# Designing a minibinder for an Enterobacter asburiae tail fiber assembly protein

How can one small protein cover aromatic and aliphatic side chains while also satisfying the charges and hydrogen-bonding groups scattered among them? That is the problem posed by this site on the tail fiber assembly protein of Enterobacter asburiae, where strands and helices bring tyrosines, leucines and arginines together.

Target sequence: MENNDIYFSKSNNTFYLYDLKPRYDLAGTWPPDAVLVSSEVYNEFTSEPPSGKVRGGDENGMPAWVDTPVQPNSELRKAELASLSNSYKEETYLLNMAWLAASVNDGDSEQPKKTIVEAQLDALKLKFQNDRAAIIAKYPV

Starting minibinder, 86 residues: SLRRRVRRRRAALRREVAAAARELLDPERVESPRAIPGQIRIDGRQYDVHLFAGVDDADEVVVEGVVLMPGGGRPLYLSPLRQPVR

Folding the sequences together gives this model.
């Protein structure tokens, strides 16, 4: 007979399926604060949160929608700069490969093709510098 | 076809589980079976997951399985899912 019971842990802010309890017990991670919830509660709090809300736990250990925690500007800045840096690395890699391809495959004139790619790299570097400055201004610390 | 859509979803799941494992697991600190809660994003939607990690015969940390919590449907255990952490 199938057991459909679902539990919520406030401390872990996540749900646990009772049928899998032996696996969690083997790993030592079944939460001691587990509280039985209905399938309706599980479905609500695993669905898309309302605007400005995230899942948390109430005073009874049940799931509830709480206000999204405010992140400090230093963390928001760091995240956006990391994303920008990754994009810049990817775009630079592609342009460097195009430069290399111009060096290998140019039968008549290698330099004009390289000059075009070098201009694209210069434009990319300027765009990166401007985007970085905009992110720093957006999140002052 | 349906088979092609299922393969793409499983491939996306494997990629996102591998990314989550690299973010959530420290390969130097997984010495025994562990179950670690986390989140993944598939097709623009975020899902709660629990990663079950262990150590394979070569002492490499691997994800042995995952519980996926799709919302609006029963949690699913997906195993075996042998995803290296490193």
């Amino acid at each position: 007979m199938e057991n459909n019971d679902i539990y919520f842990s406030k401390s872990n802010n996540t749900f646990y399926l009772y049928d899998l309890k032996p696996r969690y017990d083997l790993a030592g991670t079944w939460p001691p604060d587990a509280v039985l919830v209905s399938s309706e509660v599980y479905n609500e709090f695993t669905s898309e949160p309302p605007s400005g809300k995230v899942r948390g736990g109430d005073e009874n250990g049940m799931p509830a929608w709480v206000d999204t925690p405010v992140q400090p500007n230093s963390e928001l800045r760091k995240a956006e700069l990391a994303s920008l840096s990754n994009s810049y690395k990817e775009e630079t890699y592609l342009l460097n490969m195009a430069w290399l391809a111009a060096s290998v495959n140019d039968g008549d004139s290698e330099q004009p093709k390289k000059t075009i790619v070098e201009a694209q790299l210069d434009a990319l570097k300027l765009k990166f510098q401007n985007d970085r400055a905009a992110i720093i201004a957006k999140y002052p610390v | 076809s349906l088979r092609r859509r299922v393969r793409r979803r499983r491939a996306a799941l494997r990629r996102e589980v591998a990314a989550a494992a690299r973010e959530l697991l420290d390969p130097e600190r997984v010495e025994s079976p562990r179950a670690i809660p986390g989140q993944i994003r598939i097709d623009g939607r975020q899902y709660d997951v629990h990663l079950f990690a262990g150590v394979d015969d070569a002492d490499e940390v691997v994800v042995e399985g995952v519980v996926l919590m799709p919302g609006g449907g029963r949690p699913l255990y997906l195993s075996p899912l042998r995803q290296p952490v490193r």

All structures and binding effects described here come from computation, and none has been measured.

In the starting model, binder H50 hydrogen-bonds to target T14, Y24 and the F15 backbone, and binder D48 forms a salt bridge with target R55. Binder A35, F52 and V67 together cover a helical patch made of target L20, R23 and Y24.

Each round mutates the template, meaning the best design so far, and its mutations are kept only if they bring a predicted gain. Residues belong to the binder unless marked as the target's.

## Round 1: A35D, D48L, V67R

What happens when three interface positions change their charge?

Prediction: A35D, D48L and V67R cause a large loss, with no reliable binding pose. Leucine cannot keep the D48 salt bridge to target R55, and charges replace the nonpolar groups against target Y24 and L20. Any of these could be responsible.

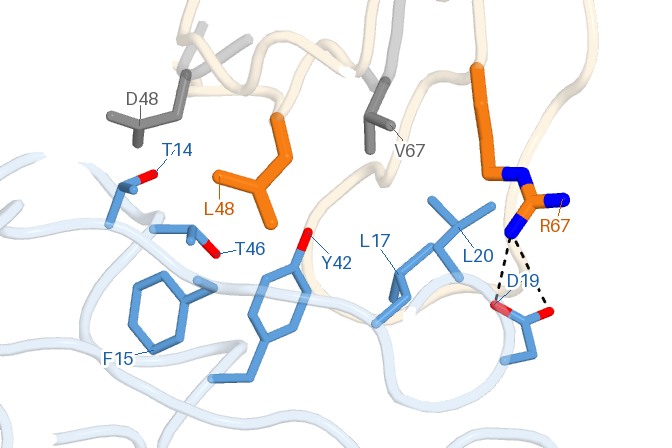
D48L and V67R are shown with target F15, L17 and L20, with old side chains gray, new ones orange and target residues blue. In every panel, a dashed line is a polar contact in that particular model; the text goes by what most predictions agree on, which may be fewer bonds.

## Round 2: A35Q, R45K

How do glutamine in strand 1 and lysine in strand 2 fare?

Prediction: A35Q with R45K gives a loss. Q35 still lies against target Y24 and adds a hydrogen bond to target T29. However, K45 gives up faint contact with target T46 and S47, and the G73 backbone loses its bond to target Y42. One new bond does not guarantee a better interface.

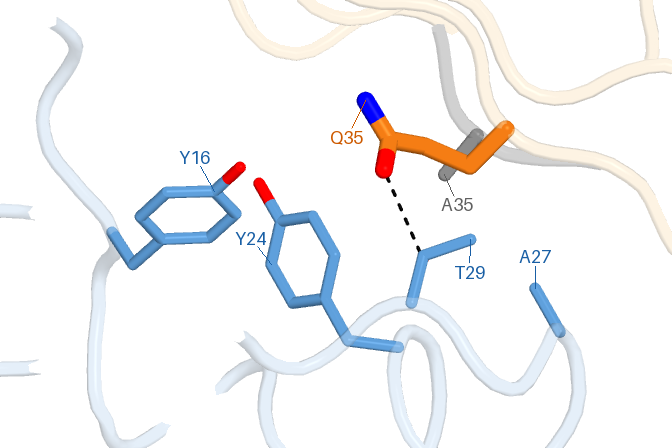
A35Q appears beside target Y24, A27 and T29.

## Round 3: H50L, G73W

What if a strand histidine and a loop glycine both become hydrophobic?

Prediction: A large loss follows H50L and G73W, and the binder cannot be placed with confidence. Leucine cannot reproduce histidine's hydrogen bonds to target T14, F15 and Y24. Tryptophan may also distort the loop where G73 bonds to target Y42.

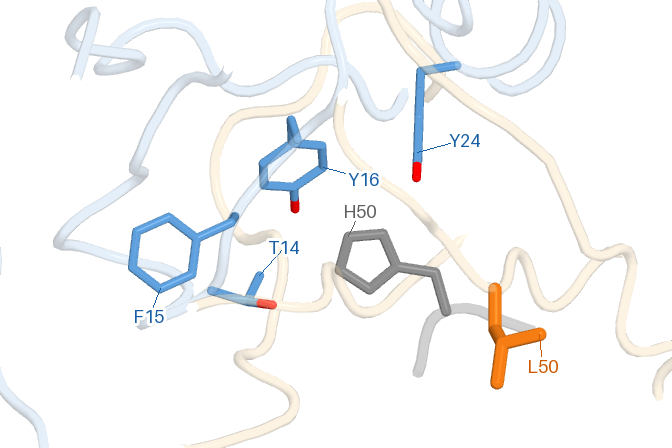
H50L, overlaid on the template's pose, is shown among target T14, F15, Y16 and Y24.

## Round 4: P37N, F52W, R74K

What do a new amide, a larger ring and a different cation do together?

Prediction: P37N, F52W and R74K bring a gain, and all enter the template. Where proline only rests against target T14, N37 hydrogen-bonds to target T14 and Y16. W52 covers target L20 and R23 instead of R23 and Y24, while K74 drops the bond to target N4.

The pose shifts, letting the I36 backbone bond to target Y24 and Q39 to the target N13 backbone, although H50 leaves target T14. The richer polar network along strand 1 plausibly helps, but no mutation is isolated.

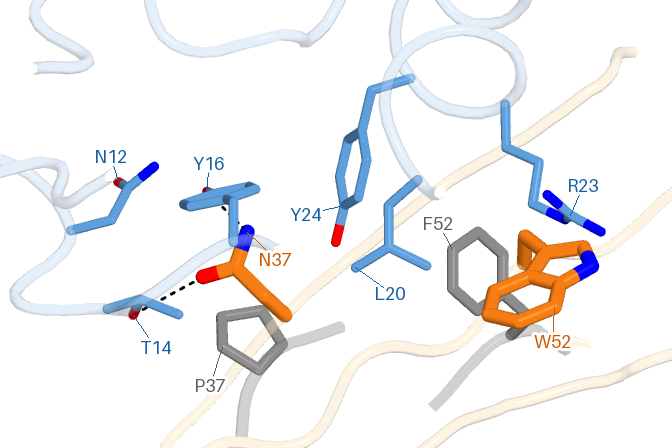
P37N and F52W are drawn with target T14, Y16, L20, R23 and Y24.

## Round 5: R34F, Q39W

How does strand 1 respond to two aromatic rings?

Prediction: R34F and Q39W produce a large loss and leave the pose uncertain. R34 only grazes target A27, whereas Q39 sits against target N13 and bonds to its backbone. Replacing that amide with a bulky indole seems the likelier cause.

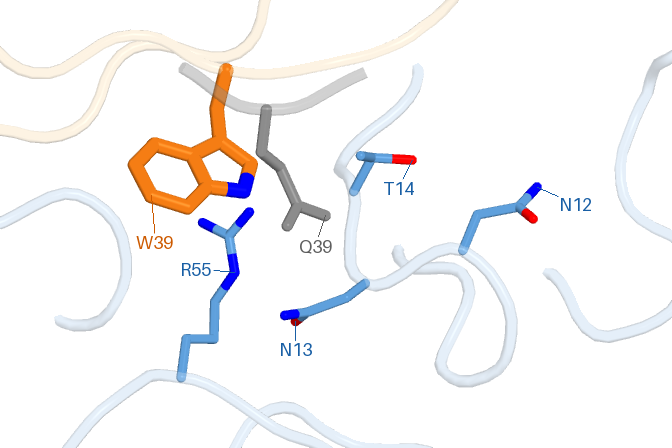
Q39W is shown near target N12, N13, T14 and R55.

## Round 6: Q46Y, D48E, L68V

What comes of adding a tyrosine, lengthening an acid and shortening a hydrophobe?

Prediction: The loss from Q46Y, D48E and L68V is large, and no dependable pose emerges. Q46 hardly reaches target R55, but D48 pairs with it and bonds to the target F15 backbone, while L68 nestles against target F15 and L17. Even conservative mutations may upset such spacing.

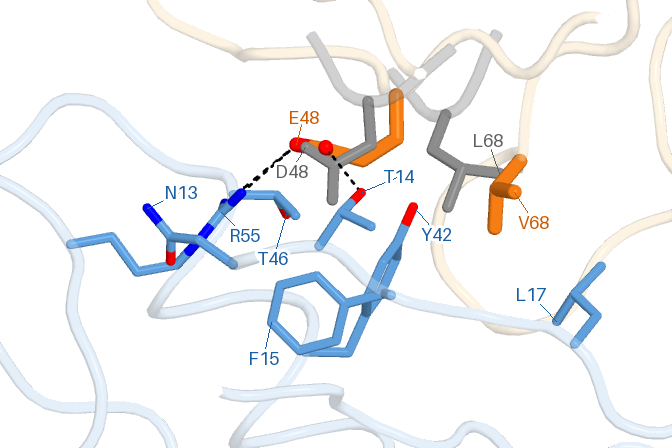
D48E and L68V appear with target T14, F15, L17 and R55.

## Round 7: W52F

What happens when position 52 returns to phenylalanine?

Prediction: W52F yields a gain and is kept. The smaller ring retains target L20 and R23 and recovers target Y24, suggesting a better fit. E64 also forms a salt bridge with target R23, although G71 and G72 lose backbone bonds to target T46. Only P37N and R74K now differ from the start, so that pair accounts for the progress.

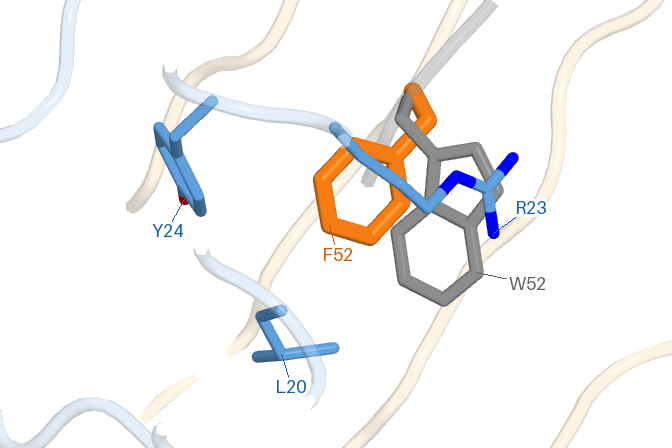
W52F is shown against target L20, R23 and Y24.

## Round 8: F52Y, G71T

How do hydroxyl-bearing residues fare at these ring and loop positions?

Prediction: F52Y with G71T brings a large loss, without a trustworthy pose. Tyrosine adds a polar group where F52 meets target L20, R23 and Y24. Branched threonine may restrict the loop where the G71 backbone bonds to target N43.

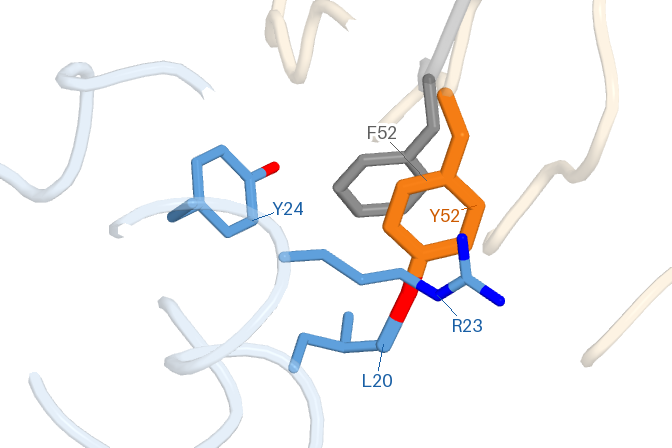
F52Y is drawn beside target L20, R23 and Y24.

## Round 9: D48R, F52D

What if strand 2 has one charge reversed and another added?

Prediction: D48R and F52D lead to a large loss, and the pose is unresolved. Arginine would likely repel target R55, the partner of D48. At position 52, aspartate lacks the broad nonpolar face that covers target L20 and Y24.

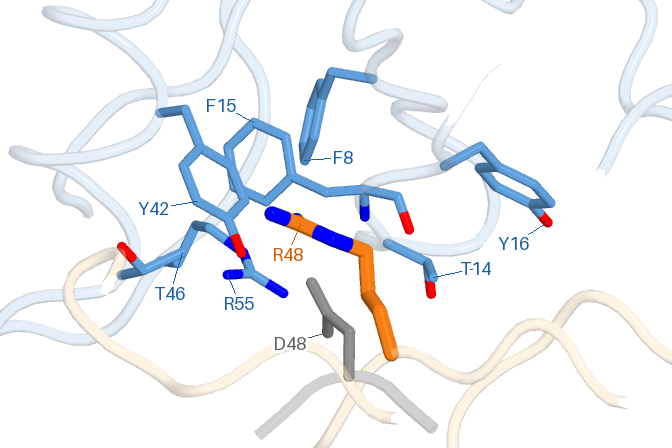
D48R, overlaid on the template's pose, appears with target T14, F15 and R55.

## Round 10: A20R

Does a helix position away from the interface matter?

Prediction: A20R gives a gain and joins the template. Neither residue makes lasting contact with the target. Elsewhere, N37 moves its packing from target T14 to Y16 and adds a backbone bond to target Y24. The contacts do not explain how the mutation acts.

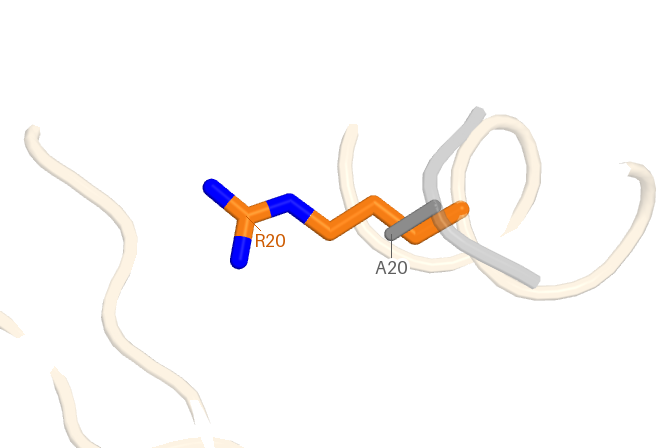
A20R is shown with no target residue close enough to draw.

## Round 11: N37L, Q46R, F52Y

What follows when two amides are replaced and the ring acquires a hydroxyl?

Prediction: A large loss results from N37L, Q46R and F52Y. L37 touches target N12 but lacks the bonds to target T14, Y16 and Y24, and neighboring A35, I36 and Q39 lose bonds too. Y52 bonds to target Y24 but leaves target L20, while R46 merely brushes target T46. The weakened strand 1 network is a plausible cause.

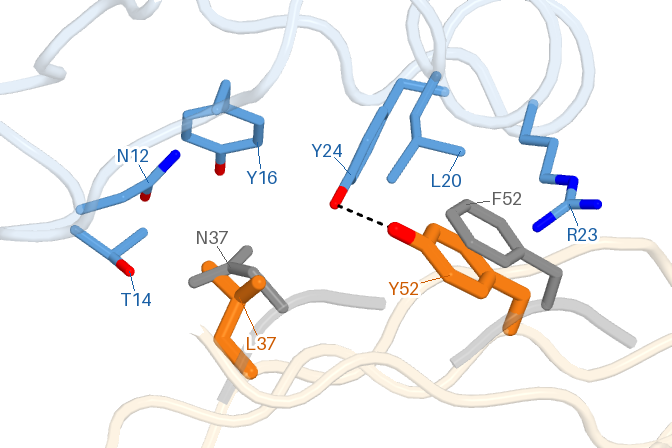
N37L and F52Y appear among target N12, T14, Y16, L20 and Y24.

## Round 12: E64K

What does a single charge reversal in strand 3 do?

Prediction: E64K alone causes a large loss. The salt bridge to target R23 gives way to two neighboring positive charges, and A35 and I36 lose backbone bonds to target T29 and Y24. Repulsion probably unsettles the interface beyond the mutated position.

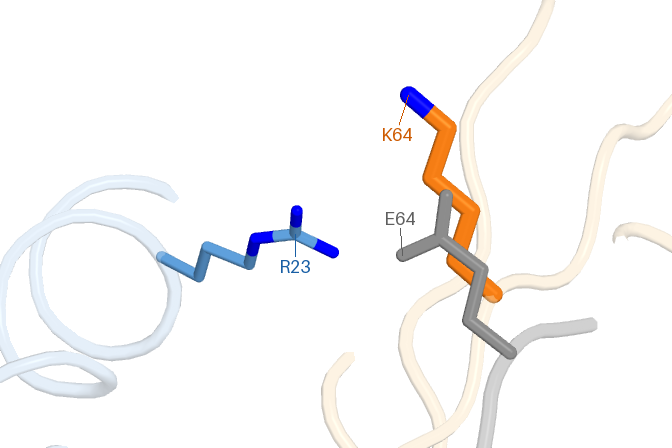
E64K is shown with target R23, the old binder overlaid on the new pose.

## Round 13: P33I, A35Y, N37T

How does reshaping strand 1 and the preceding loop play out?

Prediction: P33I, A35Y and N37T add up to a large loss. Y35 lies against target Y24 and T29 but lacks alanine's backbone bond to the latter. I33 scarcely reaches target L26, which proline contacts well. T37 only skims target T14 and Y16, suggesting that polarity cannot substitute for asparagine's reach and geometry.

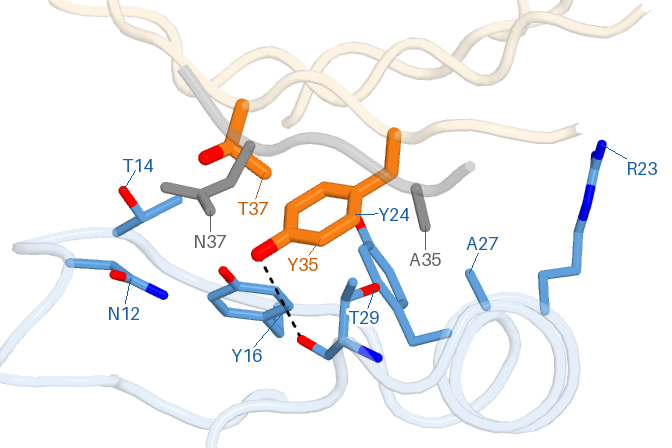
A35Y and N37T are drawn with target T14, Y16, Y24 and T29.

## Round 14: G71N

What happens when a loop glycine receives an amide side chain?

Prediction: G71N produces a large loss. Glycine makes only glancing contact, whereas asparagine bonds to target T46 and the target N43 backbone. Yet P70 leaves target T46, and M69 replaces L68 against target F15 and L17. Glycine may allow a loop shape worth more than the added bonds.

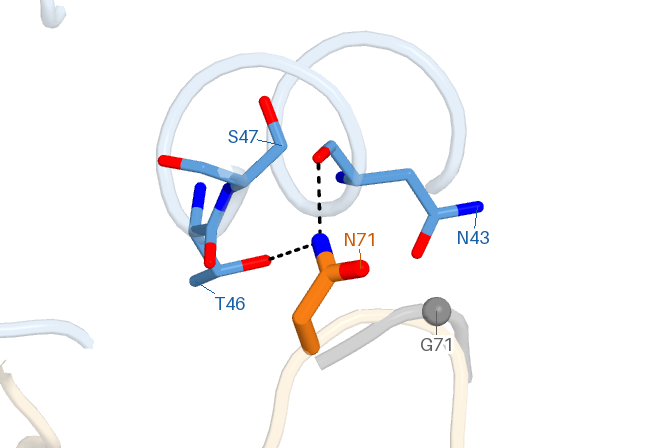
G71N appears beside target N43, T46 and S47.

## Round 15: R45N, G71S

How does serine fare there, alongside a shorter residue at position 45?

Prediction: With R45N and G71S, the loss is large. S71 bonds to target S47 and the target T46 backbone, but N45 loses arginine's bond to that same backbone. Either the shorter reach or the missing glycine could be responsible.

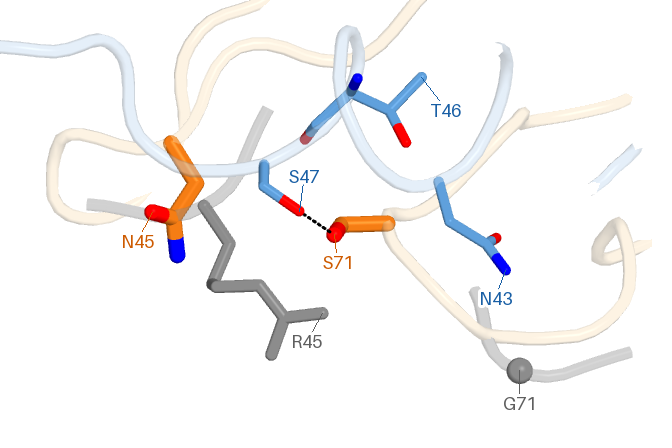
G71S and R45N are shown with target N43, T46 and S47, the old binder overlaid on the new pose.

## Round 16: A35G, R45P

What do glycine and proline do within the strands?

Prediction: A35G and R45P incur a large loss. G35 gives up firm contact with target Y24 and the backbone bond to target T29, while P45 loses the bond to target T46. N37 also loses its packing against target N12 and Y16. Both new residues tend to destabilize strands, which may contribute.

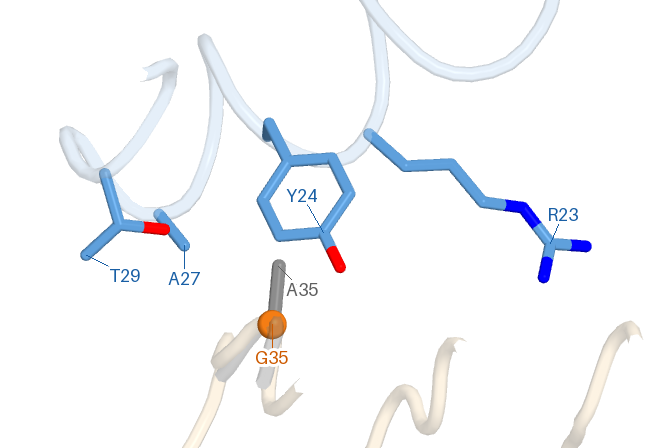
A35G is drawn near target Y24, A27 and T29.

## Round 17: E31K, I40V

What comes of reversing a loop charge and trimming a strand residue?

Prediction: A gain accompanies E31K and I40V, and both are carried forward. Neither position contacts the target consistently, before or after. The contacts offer no explanation, and neither mutation can be credited alone.

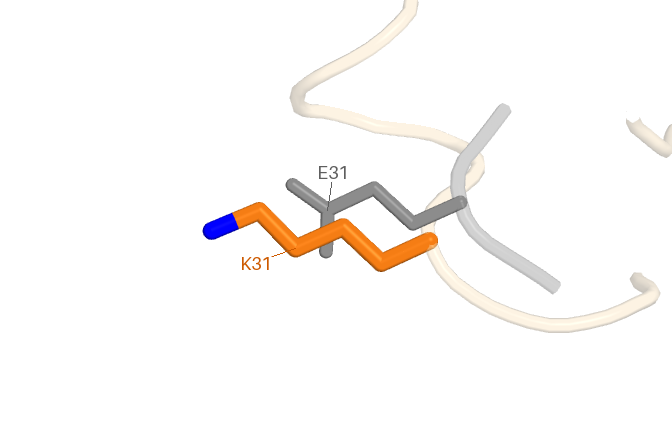
E31K is shown without target residues, as none lies close enough.

## Round 18: R34F, Q46S, P70H

What if two peripheral residues change along with a loop proline?

Prediction: R34F, Q46S and P70H give a large loss. Position 34 still just grazes target A27, and position 46 remains without steady contact. H70 trades proline's packing against target T46 for a backbone bond to target Y42, while N37 loses packing against target N12 and Y16. A reshaped loop may be the cause.

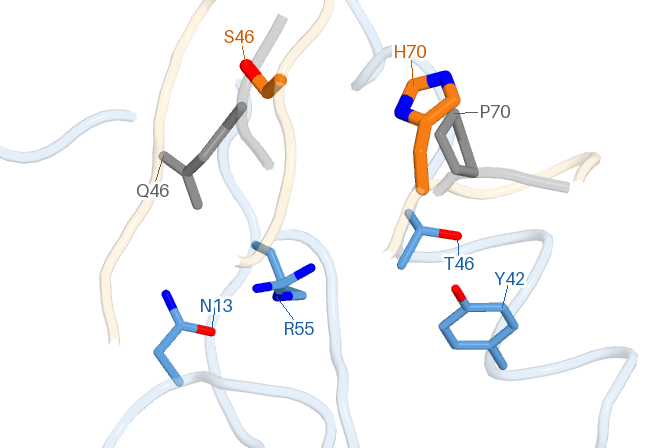
P70H and Q46S appear with target N13, Y42, T46 and R55.

## The resulting design: A20R, E31K, P37N, I40V, R74K

The best design is the template from round 17. It shows a large predicted gain over the start, and its interface is modelled with confidence.

Final sequence: SLRRRVRRRRAALRREVAARARELLDPERVKSPRAINGQVRIDGRQYDVHLFAGVDDADEVVVEGVVLMPGGGKPLYLSPLRQPVR

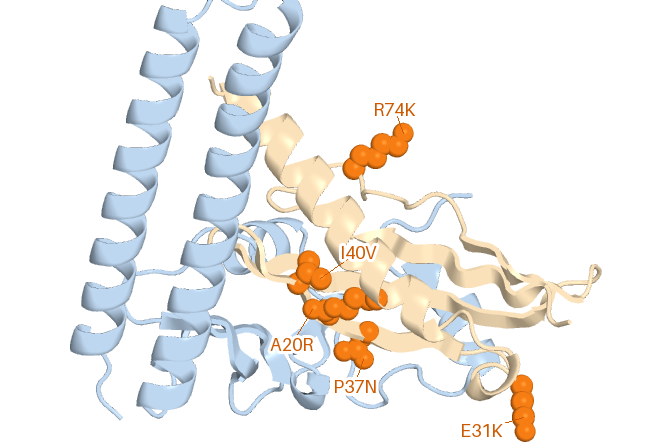
The whole final complex shows the target in pale blue and the binder in pale orange, with side chains that differ from the start as orange spheres.

## What this target wants from a binder

The predictions favor a hydrogen-bond network across target N13, T14, F15 and Y16. It uses asparagine at binder position 37, glutamine at 39, aspartate at 48 and histidine at 50. Beside it, the target's L20, R23 and Y24 patch suits phenylalanine at 52 better than tryptophan, with alanine at 35 adding a small nonpolar contact.

The models also favor acids opposite the target's arginines, with D48 facing target R55 and E64 facing target R23. The latter has the support of a single-mutation comparison. Toward target T46, the favored arrangement keeps arginine at 45, proline at 70 and glycine at 71, with L68 covering target F15 and L17.

The clearest things to avoid are a positive charge at 64 and asparagine in place of G71. Other replacements of G71, and changes to A35, N37, Q39, R45, D48 or H50, also accompany predicted losses, though only in combination with other mutations. The same holds for tyrosine or aspartate at 52. Overall, the predictions favor judging each new hydrogen bond against the contacts given up to make it.